# Fitting a nanobody to a RelE/ParE family toxin

A glutamate on one of this target's helices sits where two nanobody loops meet. In the starting model, CDR2 surrounds it with hydrogen bonds while CDR3 reaches it with an arginine. CDR3 also runs along a neighbouring strand, backbone to backbone.

The target is a type II toxin-antitoxin system RelE/ParE family toxin: MEFNENAYSLIISETVQEQLRGIKDYISANYFSEQAGANTVRNILYGLERLEVFPEAGFDADERVGCIIYPPLKTRCIILGDYLAFYHILEDRKAVFVSDIIHSKQDYIRLFKKK

The starting nanobody is: QVQLVETGGGLVQPGGSLRLSCTASGFSLSNYSTRWVRQAPGKGLEWLSGIAQISGLKTYADSVKGRFTISRDNAKNTLYLQMNSLQPDDTAVYFCAAISRFVSGDSPRGDPLTYWGQGTQVTVSS

All structures and binding effects here come from computation, and none has been measured at the bench. Numbering is sequential along each chain rather than by an antibody scheme. Swaps are always in the binder, and each variant is compared with the template, the best design up to that point.

## 1. Positions 106 and 110

In CDR3, the swaps are aspartate 106 to lysine and glycine 110 to histidine. The aspartate hydrogen-bonds to target Glu14 and Thr15, and the glycine backbone to target Arg93.

Predicted binding is reduced. His110 keeps its bond, but Lys106 only grazes the target. A long, positive side chain probably cannot cap the exposed backbone at the start of this helix.

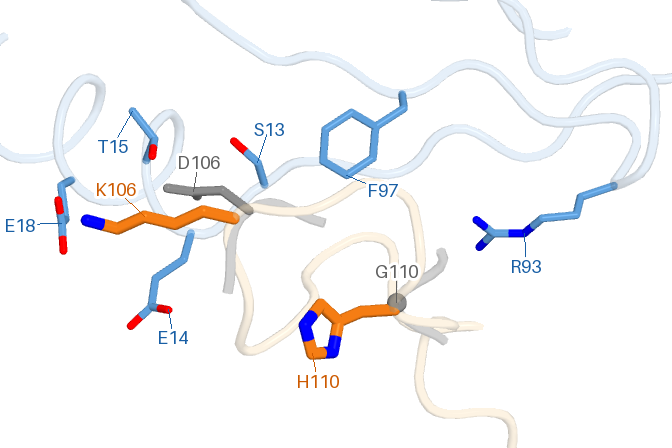
Aspartate 106 to lysine and glycine 110 to histidine, with old side chains gray, new ones orange, and target residues including Thr15 and Arg93 blue. Here and below, any dashes link polar atoms that lie close in one sampled model; the description keeps to bonds found in a majority of the models.

## 2. Positions 53 and 54

CDR2 takes glutamine 53 to lysine and isoleucine 54 to arginine. Both backbones bond to target Glu49, and the isoleucine also rests against Arg42, Leu45 and Tyr46.

The predicted effect is strongly negative, with no reliable pose. Added positive charge may suit this partly hydrophobic patch poorly, despite the nearby glutamate.

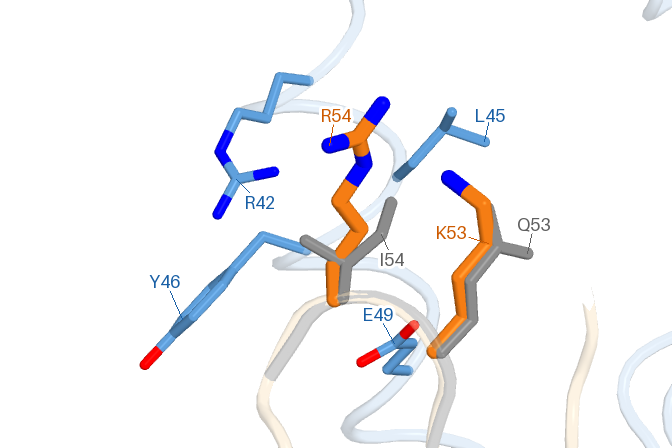
Glutamine 53 to lysine and isoleucine 54 to arginine, overlaid on the template's pose near target Leu45 and Glu49.

## 3. Positions 54 and 101

This variant pairs isoleucine 54 to valine, on that same patch, with arginine 101 to methionine. The CDR3 arginine lies against target Leu10 and Ile12 and forms salt bridges with Glu49 and Glu52.

Predicted binding is improved, making this the template. Met101 gives up the salt bridges but keeps the strand contacts, Val54 leaves target Arg42, and binder Phe102 gains target Leu45. Hydrophobic fit may matter more than charge here, though neither swap is tested alone.

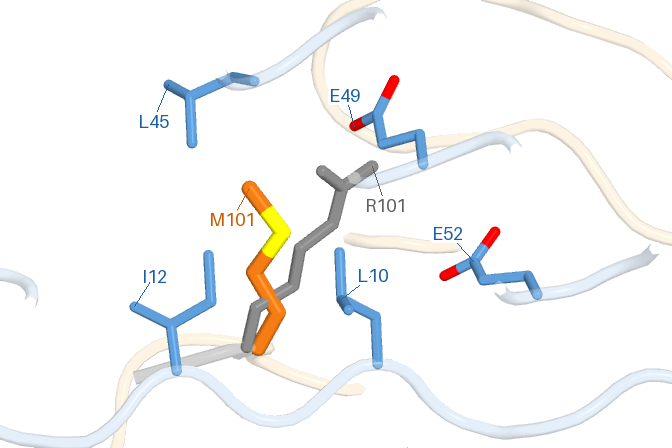
Arginine 101 to methionine beside target Leu10, Ile12, Glu49 and Glu52.

## 4. Positions 105 and 110

Next come glycine 105 to lysine and glycine 110 to tryptophan. Their backbones bond to target Glu14 and Arg93, respectively.

The variant underperforms badly in silico. Trp110 retains its bond, while Lys105 loses its hold on Glu14, suggesting that a long side chain at 105 disturbs the loop's close approach.

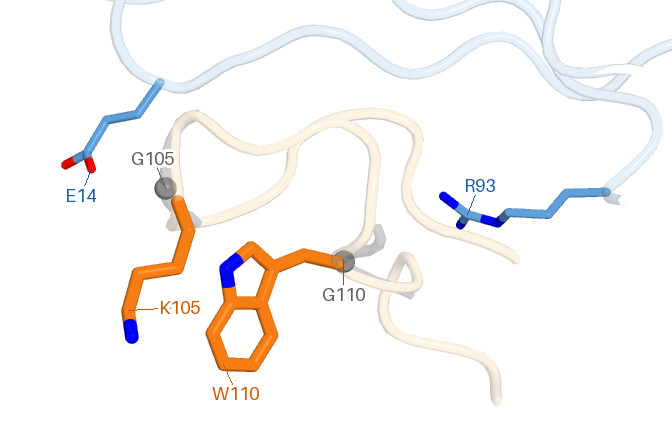
Glycine 105 to lysine and glycine 110 to tryptophan near target Glu14 and Arg93.

## 5. Positions 109 and 111

The swaps are arginine 109 to glycine and aspartate 111 to glutamate. Both old residues engage target Arg93, the arginine through its backbone and the aspartate through a salt bridge.

Predicted binding is essentially unchanged, so the template stays. Gly109 loses the bond, but Glu111 preserves the bridge, which apparently accommodates either acid.

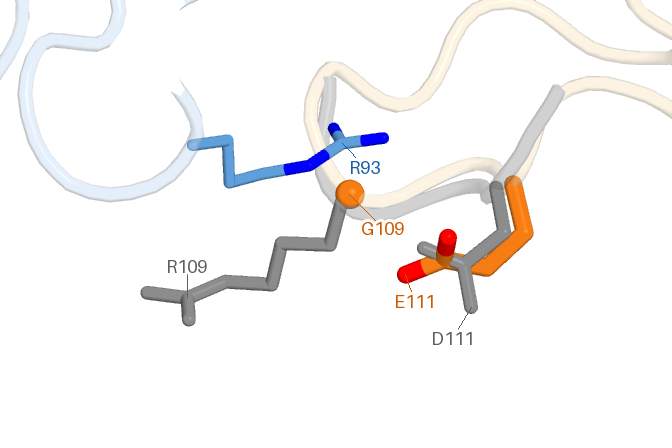
Arginine 109 to glycine and aspartate 111 to glutamate beside target Arg93.

## 6. Positions 52, 107 and 109

Alanine 52 to serine joins serine 107 to arginine and arginine 109 to isoleucine. In that order, the old residues touch target Glu49, brush Phe97 and bond to Arg93.

This is a poorer predicted binder. Binder Ser52 gains a hydrogen bond to target Glu52, but Ile109 and Asp111 no longer bond to target Arg93. Those losses plausibly outweigh the gain.

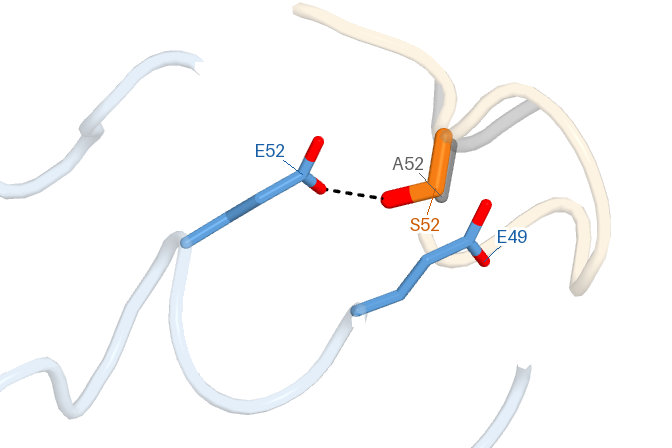
Alanine 52 to serine near target Glu49 and Glu52.

## 7. Positions 52, 108 and 110

Here the swaps are alanine 52 to glutamate, proline 108 to glutamate and glycine 110 to tryptophan. The alanine touches target Glu49, the proline covers Leu90 and Phe97, and both proline and glycine bond to Arg93.

Predicted binding is much weaker, and no dependable pose emerges. One new acid may repel target Glu49, while the other would face a hydrophobic surface.

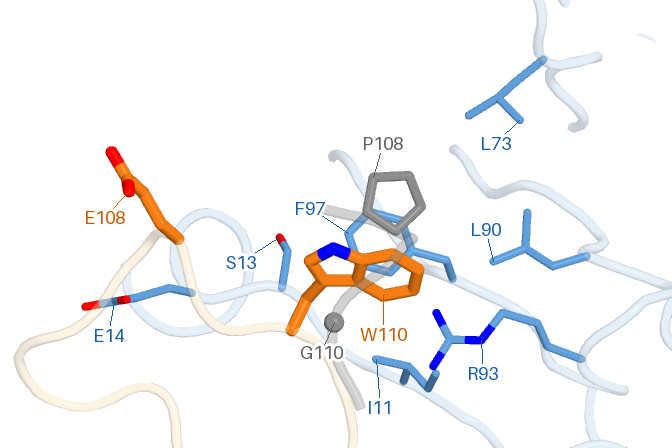
Proline 108 to glutamate and glycine 110 to tryptophan, overlaid on the template's pose near target Leu90, Arg93 and Phe97.

## 8. Positions 101 and 110

Methionine 101 to isoleucine changes the residue against target Leu10 and Ile12, and glycine 110 to tyrosine the one bonded to Arg93.

The predicted effect is about neutral, and neither swap is kept. The contacts persist, so bulk at 110 alone seems unlikely to explain the earlier setbacks.

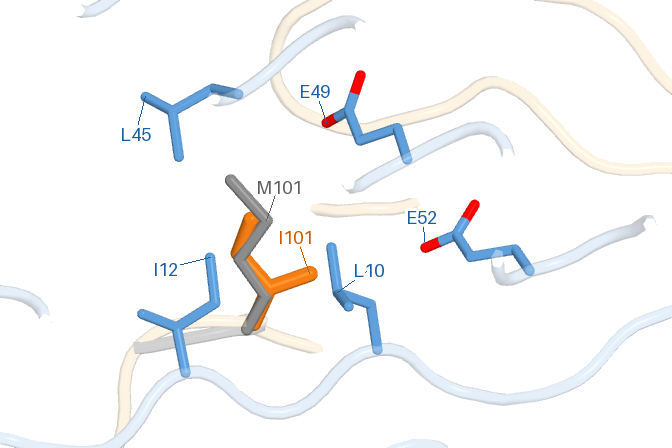
Methionine 101 to isoleucine beside target Leu10 and Ile12.

## 9. Positions 100 and 106

This variant combines serine 100 to asparagine with aspartate 106 to asparagine. The serine has no consistent target contact, while the aspartate bonds to target Glu14 and Thr15.

It outperforms the template in silico and replaces it. Asn106 keeps those hydrogen bonds, so they appear not to need a charge. Asn100 finds no lasting partner, and the contacts leave the gain unexplained.

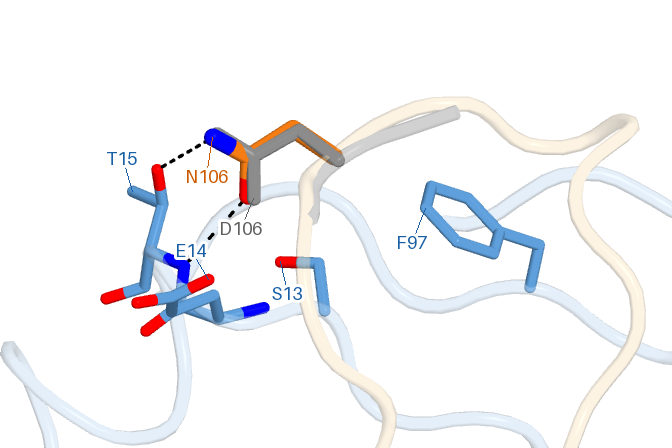
Aspartate 106 to asparagine near target Ser13, Glu14 and Thr15.

## 10. Positions 54, 103 and 109

The swaps are valine 54 to lysine, valine 103 to phenylalanine and arginine 109 to asparagine. Val54 meets target Leu45 and Tyr46, Val103 lies on target Ile11, and Arg109 now only skims target Arg93.

Predicted binding is sharply reduced, leaving the pose uncertain. Charge at 54 or crowding at 103 could be responsible.

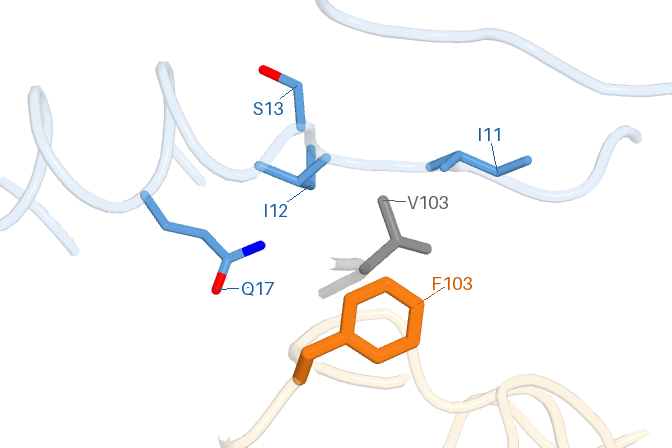
Valine 103 to phenylalanine, overlaid on the template's pose near target Ile11 and Gln17.

## 11. Positions 35 and 105

Arginine 35 to histidine, in CDR1, accompanies glycine 105 to asparagine. The arginine hydrogen-bonds to target Ser9, and the glycine to Glu14.

The result is a far poorer predicted binder that cannot be placed reliably. Histidine may fall short of target Ser9, and asparagine may fit the loop awkwardly.

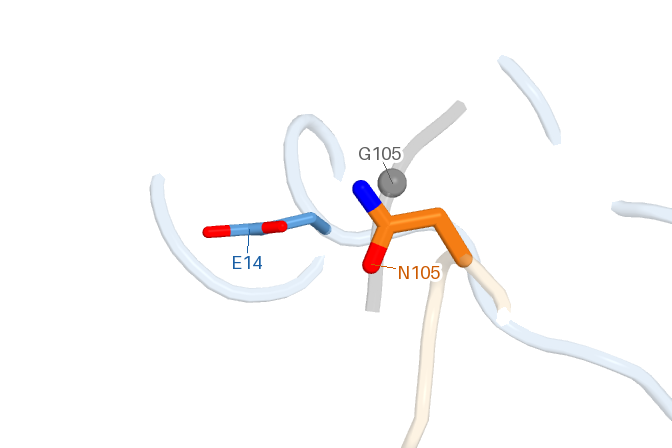
Glycine 105 to asparagine, overlaid on the template's pose near target Glu14.

## 12. Positions 54 and 101

Valine 54 to isoleucine comes with methionine 101 to proline. The valine contacts target Leu45 and Tyr46, and the methionine Leu10, Ile12 and Glu49.

Predicted binding is weaker. Ile54 loses target Tyr46 but packs against Arg42 and Glu49. Pro101 keeps a backbone bond yet packs only against target Leu10, so its short ring may leave this surface underfilled.

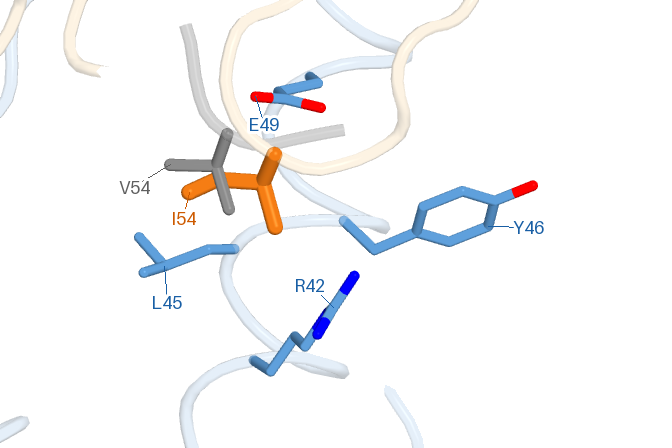
Valine 54 to isoleucine beside target Arg42, Leu45, Tyr46 and Glu49.

## 13. Positions 33, 35 and 101

This variant makes serine 33 to arginine, arginine 35 to leucine and methionine 101 to leucine swaps. The old residues respectively brush target Glu52, bond to Ser9 and cover Leu10 and Ile12.

The predicted effect is heavily negative, with no trustworthy pose. Since isoleucine appears tolerated at 101, the CDR1 swaps are likelier causes, and leucine's side chain cannot hydrogen-bond to target Ser9.

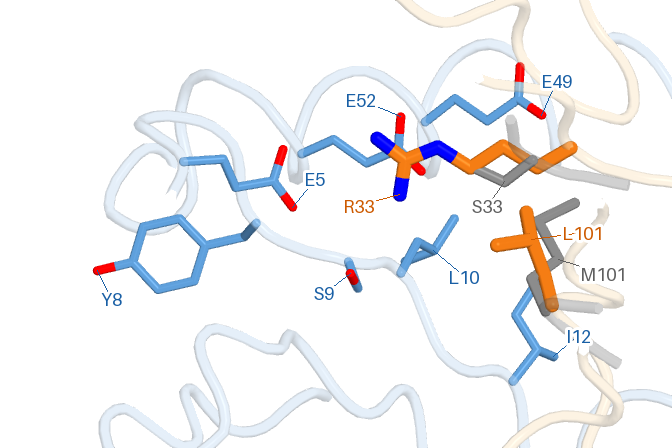
Serine 33 to arginine and methionine 101 to leucine near target Leu10, Ile12 and Glu52.

## 14. Positions 103, 106 and 111

CDR3 takes valine 103 to tyrosine, asparagine 106 to leucine and aspartate 111 to asparagine. The valine sits on target Ile11, the asparagine bonds to Glu14 and Thr15, and the aspartate pairs with Arg93.

Predicted binding is greatly reduced. Tyr103 keeps its contacts, but Leu106 and Asn111 disengage, and binder Arg35 and Gly105 also lose bonds. The missing polar contacts are the likely cost.

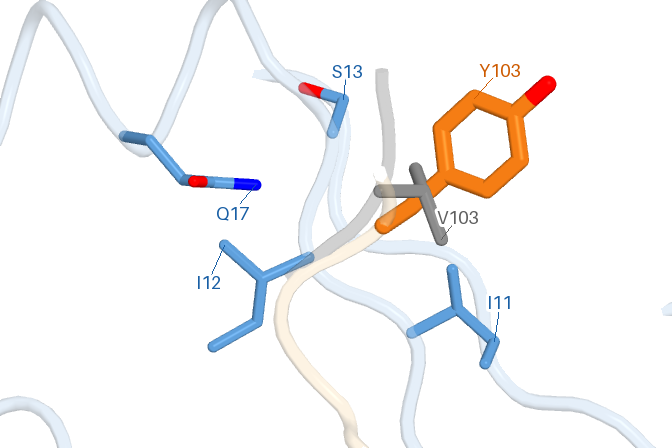
Valine 103 to tyrosine beside target Ile11, Ile12 and Gln17.

## 15. Positions 35, 53 and 99

Arginine 35 to histidine returns, with glutamine 53 to arginine and isoleucine 99 to histidine. Arg35 bonds to target Ser9, which Ile99 grazes, and Gln53's backbone bonds to target Glu49.

The variant underperforms severely in silico, without a settled pose. Losing Arg35 is a plausible cause, though it never occurs alone.

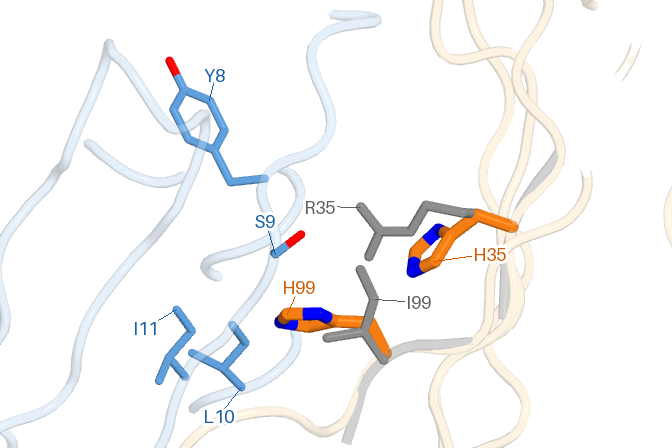
Arginine 35 to histidine and isoleucine 99 to histidine, overlaid on the template's pose near target Ser9.

## 16. Positions 104, 105 and 110

The swaps are serine 104 to aspartate, glycine 105 to serine and glycine 110 to alanine. Ser104 brushes target Glu14, Gly105 bonds to it, and Gly110 bonds to target Arg93.

Predicted binding is stronger, and all three swaps enter the template. Asp104 remains peripheral, Ser105 keeps the backbone pairing with target Glu14, and Ala110 keeps its bond. Binder Val103 gains a backbone bond to that same glutamate, suggesting that the loop settles more closely.

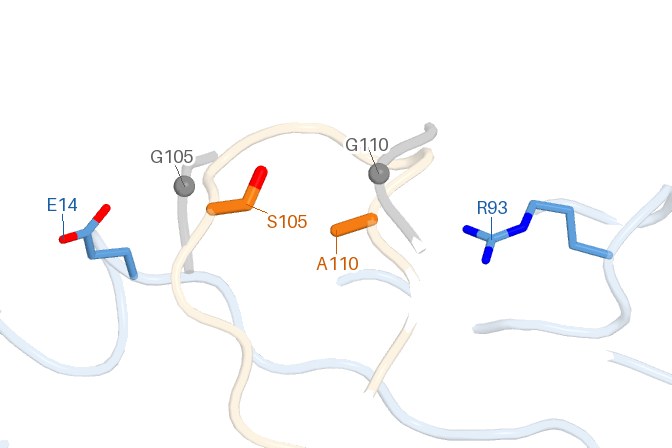
Glycine 105 to serine and glycine 110 to alanine near target Glu14 and Arg93.

## 17. Positions 102, 108 and 110

Phenylalanine 102 to valine joins proline 108 to isoleucine and alanine 110 to glutamate. The phenylalanine touches target Ile12, Gln17 and Leu45, the proline covers Leu73, Leu90 and Phe97, and the alanine bonds to Arg93.

Predicted binding is far weaker, and the pose is unresolved. Losing the aromatic ring's reach or proline's rigidity may undo the packing.

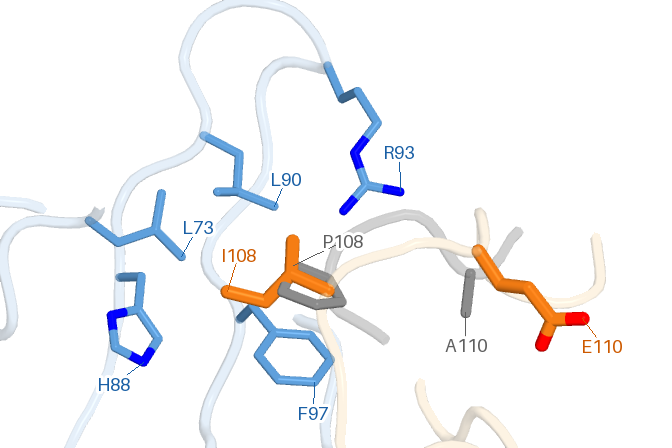
Proline 108 to isoleucine and alanine 110 to glutamate near target Leu73, Leu90, Arg93 and Phe97.

## What this target wants

Variant 16, which inherits the swaps of variants 3 and 9, is the best overall and a far better predicted binder than the start: QVQLVETGGGLVQPGGSLRLSCTASGFSLSNYSTRWVRQAPGKGLEWLSGIAQVSGLKTYADSVKGRFTISRDNAKNTLYLQMNSLQPDDTAVYFCAAINMFVDSNSPRADPLTYWGQGTQVTVSS

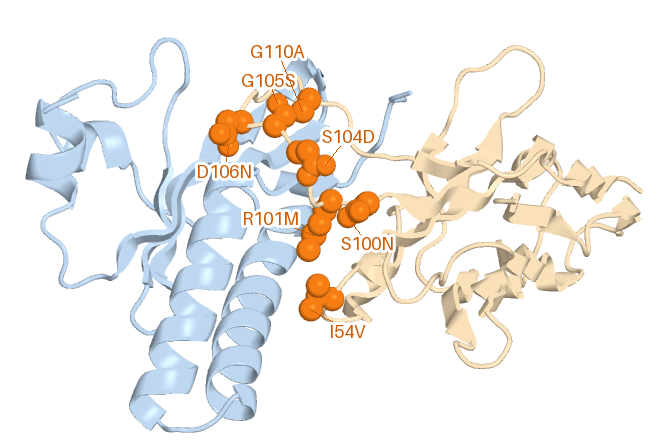
The final complex, with the target pale blue, the binder pale orange and side chains that differ from the start as orange spheres.

The predictions favor a CDR3 that pairs its backbone with target Ile12 and Glu14, supported by hydrophobic side chains: methionine or isoleucine at 101, Phe102, Val103 and Pro108. They also favor glycine or serine at 105, a short hydrogen-bond acceptor such as asparagine at 106, and an acid at 111 facing target Arg93. Position 110 binds through its backbone and seems more permissive.

Elsewhere in the binder, the preferred designs keep Arg35 for target Ser9, a compact hydrophobic residue at 54 for target Leu45 and Tyr46, and hydrogen bonds from positions 53 to 55 to target Glu49.

The predictions discourage positive charge at 53 and 54, acids at 52 and 108, and long side chains at 105 and 106. Because every variant combines swaps, these preferences for individual positions remain inferences.